# A nanobody against a Planococcus DUF4375 protein

The target was a DUF4375 domain-containing protein from Planococcus, or possibly one domain of it.

Target sequence: MTADDIWNAMVDLISGMDYPTGDAVKDEAFLLFQFHSAMEGGGHESFLNLFEEDIEKVGPSTFFHGLIQSLIRIGGAAYAEIEKKYGLPLWQGYKALEEGGLEEEAFYVLIEKADKKYTALDPQMDRLLKTYFEELYGKRGSS

Starting nanobody, numbered sequentially: DVQLVESGGGLVQPGGSLRLSCAASESISEDKITAWYRQGPGEQRELVAVIFVDGVPVYADSVKGRFTISRDNAKNMVYLLMSNLRPEDTAVYYCNRNINGPWGQGTQVTVSS

Folding the sequences together gives this model.
Amino acid sequence: MTADDIWNAMVDLISGMDYPTGDAVKDEAFLLFQFHSAMEGGGHESFLNLFEEDIEKVGPSTFFHGLIQSLIRIGGAAYAEIEKKYGLPLWQGYKALEEGGLEEEAFYVLIEKADKKYTALDPQMDRLLKTYFEELYGKRGSS
Amino acid sequence: DVQLVESGGGLVQPGGSLRLSCAASESISEDKITAWYRQGPGEQRELVAVIFVDGVPVYADSVKGRFTISRDNAKNMVYLLMSNLRPEDTAVYYCNRNINGPWGQGTQVTVSS
């Protein structure tokens, strides 16, 4: 099974999901896939844009705690430390900027700090997610 | 509305240090973003430092490594510790939580031999 086969299987699995579904396995897979995709496309700002409504719905502390735990579970402790330090500050800045009360410079300096730490770990996330999705795909028929 | 009052400015020689204080007139609910700005004579107000939730700081490049922003939630205080001061740091310093809201009087910092 190639890396492309695994990624395509994950796209099929999470396609059409009404996140959060309440299924812990599916919700974790969705979150990790979309986190990775957003970080590759546009860093933390892209991730905040993608999950804004979900973060508001469940609350930022709950949301980032879930992300941090998922990252730890797949062996991404270094990534989890980034989100543990920057997740809530980034959300705070994101909402403050939206309200017009914060200078764009201050928010984007914070974004750049977090994104730089994230990219310094490249390409570890690709390997972690490949392993995670291989294990998940291999269990697909057993649920 | 919460009023923020700046203090701690003064005259100092190059290489000196000062600590500025930002006091809230009443309790601030939550860890609101607080920032220090400065404005030199005839210049635009510029960002100096910001402190986010959980004490995460951001600094302008011109002050990075020399200034430290911190928060004491028990006292409703935000501080700016300025070290290795230079003449170009001369300005009125302001703390603020909303750039569209009212600005305080500021506190004058003068770095001169």

All structures, and every verdict on whether binding rose, fell or held, were computed rather than measured.

## CDR2 and the target helices

The first variant changed valine 53 to isoleucine and aspartate 54 to leucine, and was predicted to bind far more weakly than the starting design. In the binder's CDR2, Val53 had rested against the target's helical Leu88, Pro89 and Gln92, with a backbone hydrogen bond to Gln92, while Asp54 only grazed Leu88. The variant could not be placed reliably, so contacts offered no explanation.

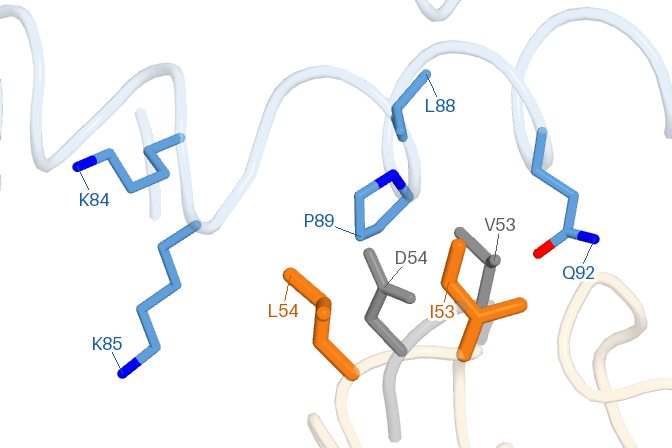
Valine 53 to isoleucine and aspartate 54 to leucine near target Leu88, Pro89 and Gln92, with old side chains gray, new ones orange and target residues blue. Each close-up shows one of several predicted models, with close polar atoms joined by dashes; only those that persist from model to model count as bonds in the text.

The proline 57 to aspartate variant was set against the running best, still the starting design, and its predicted binding was superior. This CDR2 position kept its backbone hydrogen bond to target Lys113 and added a salt bridge to it. Pairing a carboxylate with the positive lysine probably supplied the gain, and Asp57 was carried forward.

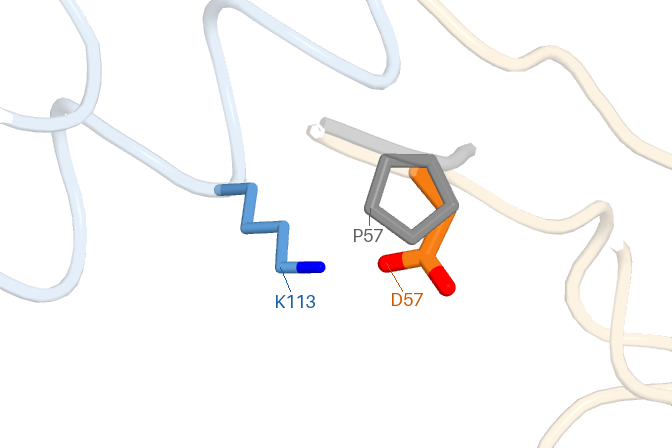
Proline 57 to aspartate beside target Lys113.

For valine 53 to asparagine, the computed outcome was strongly negative against the running best. No dependable pose emerged. A polar amide may have been a poor substitute for valine against the hydrocarbon of target Leu88 and Pro89.

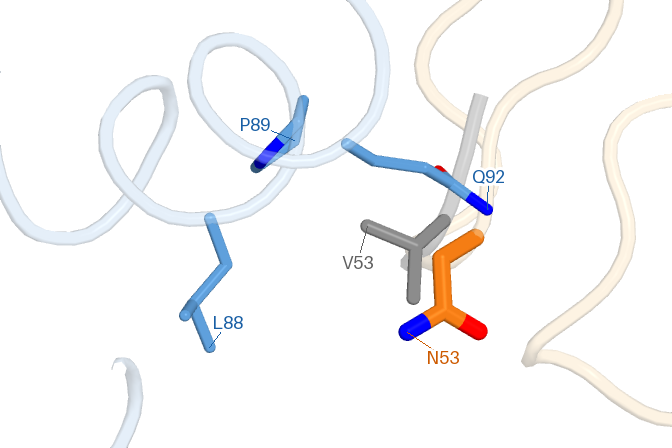
Valine 53 to asparagine near target Leu88, Pro89 and Gln92.

## CDR1 and the edges of the site

Changing aspartate 31 to serine and valine 56 to isoleucine was predicted to reduce affinity sharply. Ser31 in CDR1 preserved the backbone hydrogen bond to target Gln92, and Ile56 in CDR2 added target Lys85 and Leu110 to valine's contacts with Tyr86 and Pro89. Elsewhere, however, the binder lost the Asp57 salt bridge and the backbone hydrogen bond from its Ile99 to target Gly101. Extra local contact may have cost it more distant anchors.

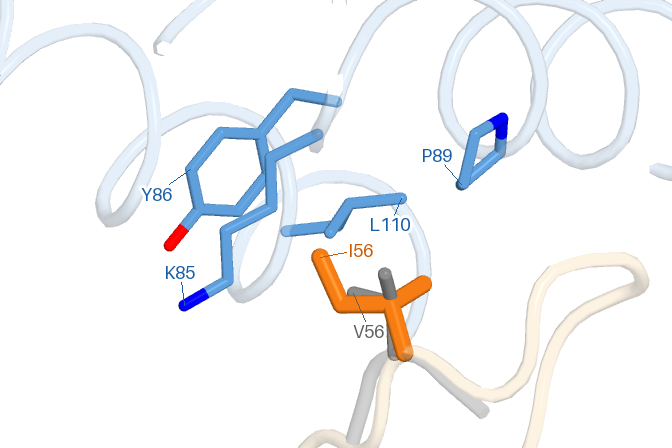
Valine 56 to isoleucine among target Lys85, Tyr86, Pro89 and Leu110.

The predicted outcome for lysine 32 to isoleucine was a large loss relative to the running best. Lys32 in CDR1 had only brushed target Gln92, whereas Ile32 lay against Lys85 and Tyr86 in a different binding pose. The new hydrophobic side chain may have encouraged an alternative, poorer fit.

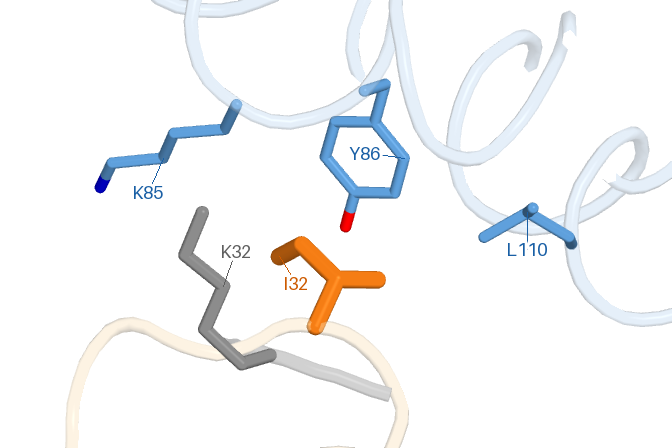
Lysine 32 to isoleucine near target Lys85, Tyr86 and Leu110, with the old binder laid onto the new pose.

Next came tyrosine 59 to tryptophan with asparagine 98 to lysine, and the prediction was much weaker binding. Position 59 in CDR2 stayed in marginal contact with target Val109, while position 98 in CDR3 went from skimming the target loop's Gly100 and Gly101 to skimming Gly101 alone. Binder Ile99 lost its packing and backbone bond with Gly101, and binder Asn100 its hydrogen bond to Gly100. A disturbed CDR3 was a plausible cause, though neither change was tested alone.

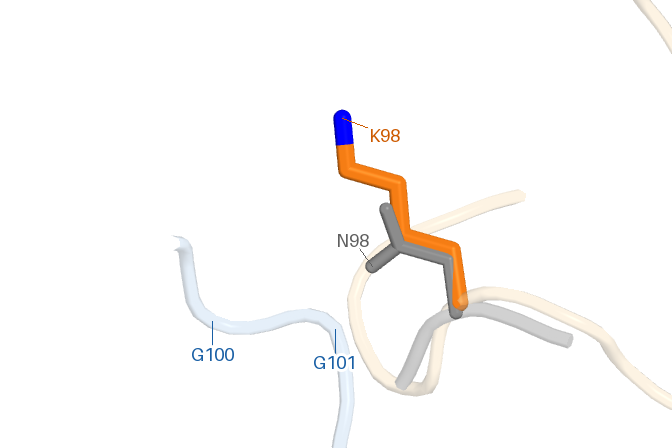
Asparagine 98 to lysine beside target Gly100 and Gly101.

A binder with aspartate 31 to glutamine and valine 58 to leucine was expected to bind far more weakly than the running best. Asp31 had made a backbone hydrogen bond to target Gln92, and Val58 in CDR2 had sat against the helical Val109 and Leu110. Both replacements were larger, but without a trustworthy pose, crowding remained a guess.

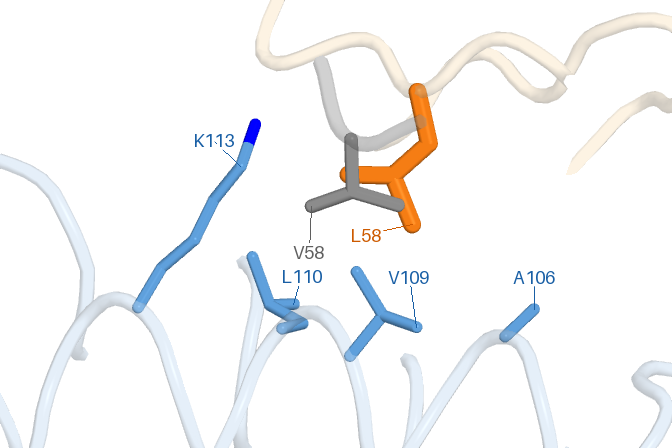
Valine 58 to leucine near target Ala106, Val109, Leu110 and Lys113.

## Around target Val109 and Lys113

The aspartate 57 to glutamate variant was compared with the running best, and its modelled binding was far inferior. The backbone hydrogen bond to target Lys113 survived, but the salt bridge did not. Since the charge was unchanged, the extra methylene probably put the carboxylate in the wrong place.

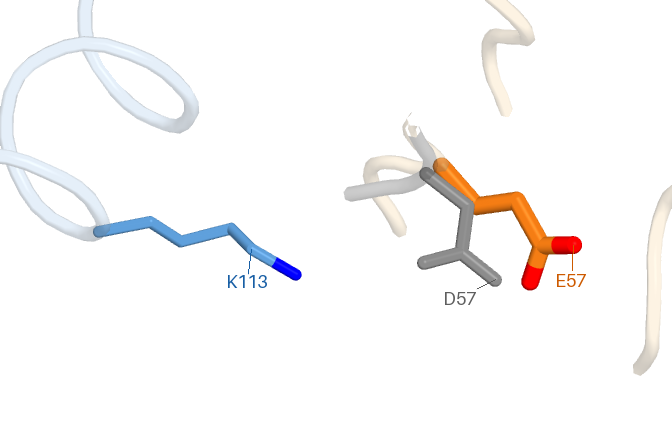
Aspartate 57 to glutamate beside target Lys113.

Tyrosine 59 to proline gave a strongly negative computed outcome. Tyrosine's faint contact with target Val109 disappeared, along with the binder's Asp57 salt bridge and the backbone bond between its Ile99 and target Gly101. Proline restricts the backbone and lacks an amide hydrogen, so it may have distorted the strand supporting CDR2.

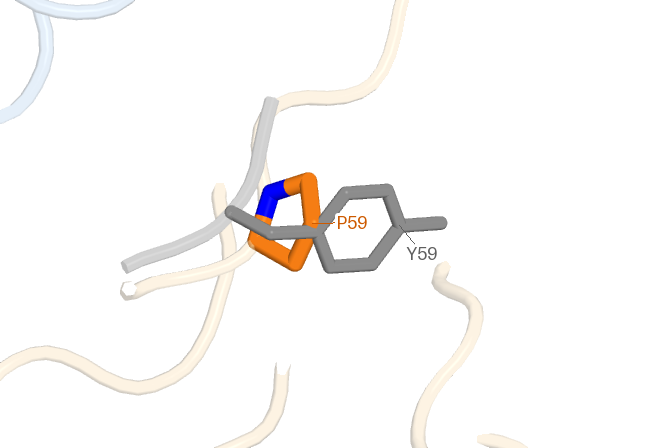
Tyrosine 59 to proline, with no target residue close enough to be drawn.

Incorporating aspartate 57 to asparagine was predicted to reduce affinity. The neutral amide, similar to aspartate in size, retained only the backbone hydrogen bond to target Lys113. Together with the glutamate result, this suggested that the salt bridge needed both the charge and the short reach of aspartate.

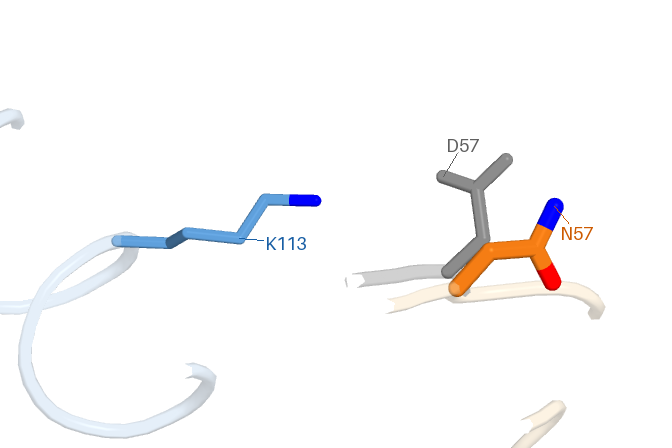
Aspartate 57 to asparagine beside target Lys113.

## The surface around target Pro89

For valine 53 to aspartate with asparagine 98 to tryptophan, the predicted result was a loss against the running best. The binder adopted another pose, in which Asp53 abandoned target Leu88, Pro89 and Gln92 for a salt bridge with Lys85. Trp98, far from asparagine's place by the loop glycines, lay against target Pro89, Gly93 and Ala106 and hydrogen-bonded to the Pro89 backbone. These new contacts apparently did not make up for the original arrangement.

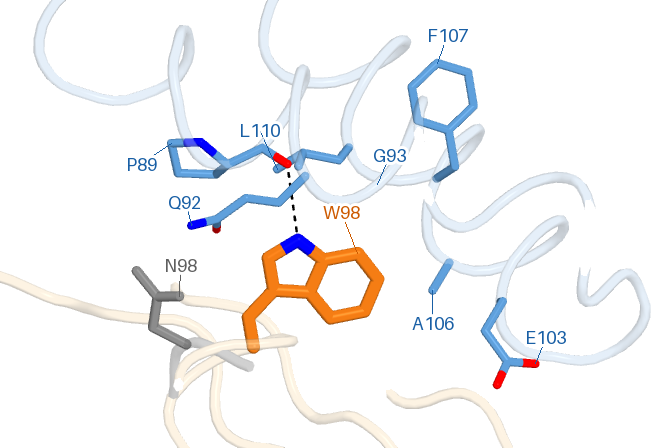
Asparagine 98 to tryptophan near target Pro89, Gly93 and Ala106, with the old binder laid onto the new pose.

Valine 53 to isoleucine was then examined alone, and the prediction was enhanced binding. Ile53 kept the same target partners, Leu88, Pro89 and Gln92, and the same backbone hydrogen bond. The contacts therefore did not explain the gain, although an extra carbon may have covered this largely nonpolar patch more fully. Ile53 joined Asp57 in the running best.

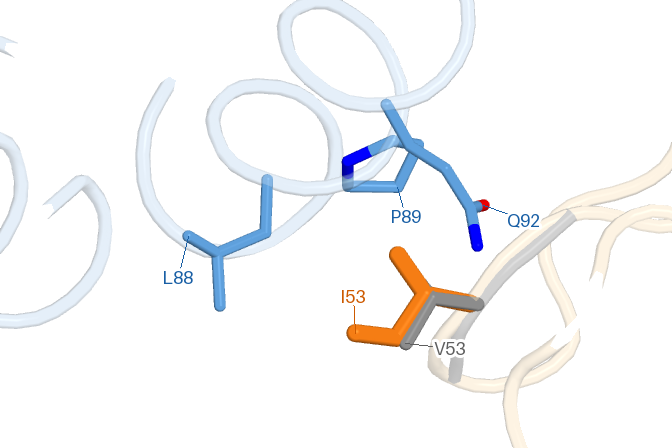
Valine 53 to isoleucine against target Leu88, Pro89 and Gln92.

A binder carrying valine 56 to isoleucine alone was predicted to bind more weakly than the new running best. In this background, both side chains touched target Lys85, Tyr86 and Pro89. Isoleucine had now featured in both losses involving this position, hinting that valine already filled the available space.

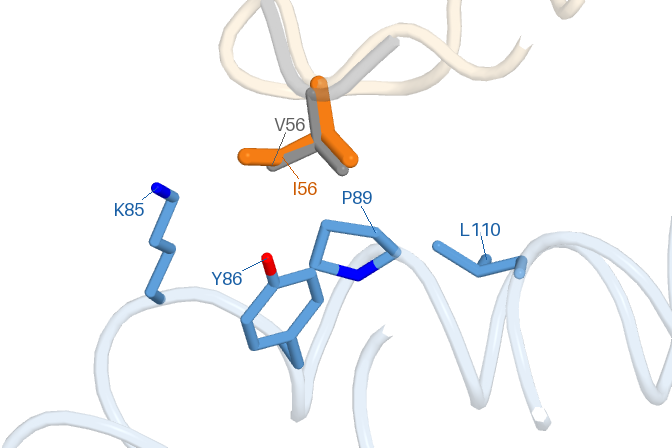
Valine 56 to isoleucine among target Lys85, Tyr86, Pro89 and Leu110.

## CDR2, CDR3 and the target loop

The variant with aspartate 54 to leucine and isoleucine 99 to lysine was set against the running best, and its predicted binding was superior. Leu54 settled against target Leu88 and Pro89, a better chemical match than aspartate. In CDR3, Lys99 kept isoleucine's contacts with target Gly101 and Glu103, including the backbone bond, reached Gly100 and Leu102, and formed a salt bridge with Glu103.

Nearby, binder Leu47 gained target Glu103 and Val58 gained Ala106, while Val50 traded Ala106 for Leu102 and Ile33 lost Leu102. Both changes were carried forward, with their separate contributions unknown. The Ile53 and Leu54 pair had fared badly in the first variant, so its effect seemed to depend on the rest of the binder.

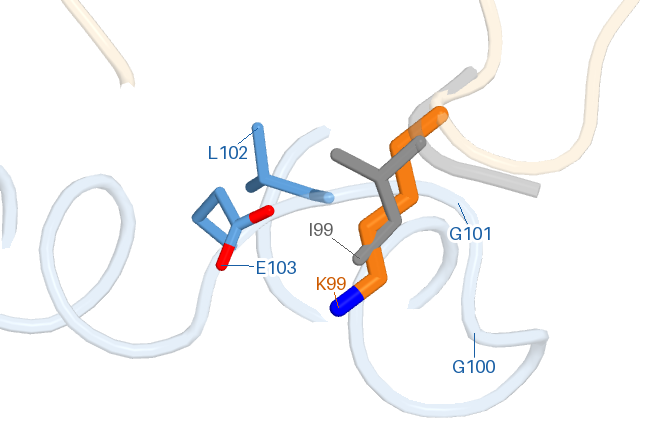
Isoleucine 99 to lysine along target Gly100, Gly101, Leu102 and Glu103.

The computed outcome for phenylalanine 52 to proline was strongly negative against the running best. This CDR2 ring had spanned target Pro89, Gly93, Leu102 and Leu110, and the variant had no credible pose. Proline probably removed a central hydrophobic contact and may also have bent the loop.

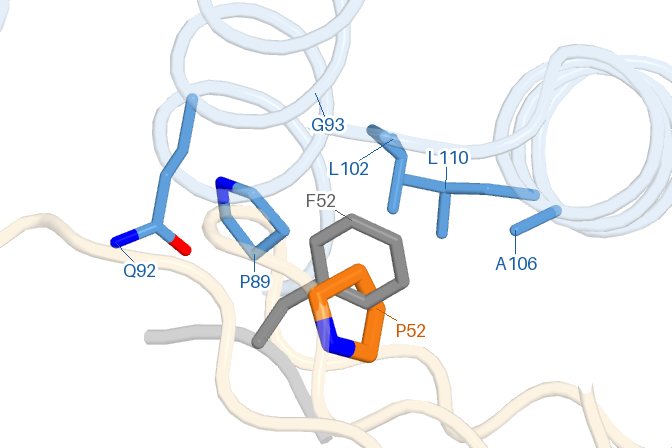
Phenylalanine 52 to proline near target Pro89, Gly93, Leu102 and Leu110, with the variant laid onto the earlier design's pose.

Introducing valine 50 to phenylalanine and asparagine 98 to tyrosine was expected to cut affinity greatly. Phe50 in CDR2 extended from target Leu102 to Glu103 and Ala106, and Tyr98 pressed more closely on Gly101. Yet binder Lys99 lost its Gly100 contact and its backbone bond to Gly101, and Leu47 lost Glu103. The added bulk may have pushed CDR3 out of alignment.

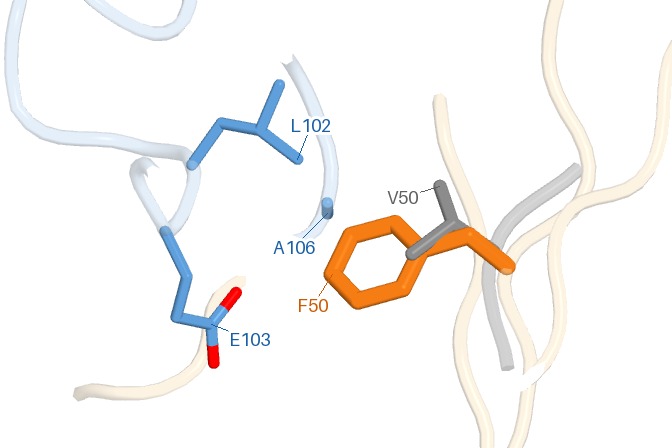
Valine 50 to phenylalanine beside target Leu102, Glu103 and Ala106.

For leucine 54 to valine with asparagine 100 to glutamine, the predicted outcome was a large loss against the running best. The shorter Val54 kept target Pro89 but missed Leu88. Binder Gln100 touched target Gly100 without asparagine's hydrogen bond to its backbone. Either loss could have mattered, and binder Ile33 regaining target Leu102 apparently did not compensate.

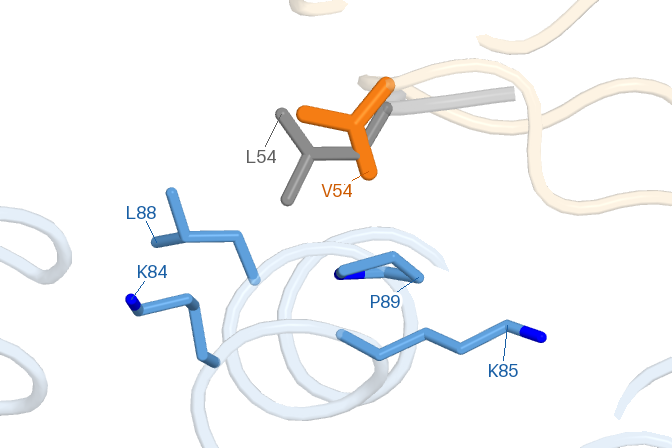
Leucine 54 to valine near target Leu88 and Pro89.

## The complete interface

The best design carried Ile53, Leu54, Asp57 and Lys99. It was predicted to bind far better than the starting nanobody, with a confidently modelled interface.

Final sequence: DVQLVESGGGLVQPGGSLRLSCAASESISEDKITAWYRQGPGEQRELVAVIFILGVDVYADSVKGRFTISRDNAKNMVYLLMSNLRPEDTAVYYCNRNKNGPWGQGTQVTVSS

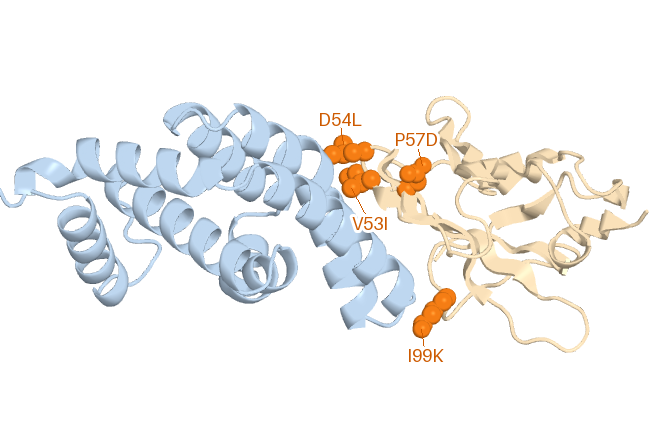
The final complex, with the target pale blue, the binder pale orange and side chains that differ from the start as orange spheres.

## What this target wants from a binder

The predictions favored a hydrophobic CDR2: Phe52 across target Pro89, Gly93, Leu102 and Leu110, Ile53 and Leu54 over Leu88 and Pro89, and compact valines at 50, 56 and 58. Complementary charges flanked this core, with binder Asp57 meeting target Lys113 and Lys99 meeting Glu103. Hydrogen bonds tied the backbones of binder residues 31 and 53 to target Gln92, and binder Lys99 and Asn100 to the target's loop glycines.

The predictions disfavored polar side chains at binder position 53, a longer or neutral one at 57, isoleucine at 32 or 56, and proline at 52 or 59. Larger residues at 50, 58 and 98 also appeared only in losing variants, though always alongside another change. Added contact tended to be unhelpful when it shifted the pose or broke the backbone bond to target Gly101.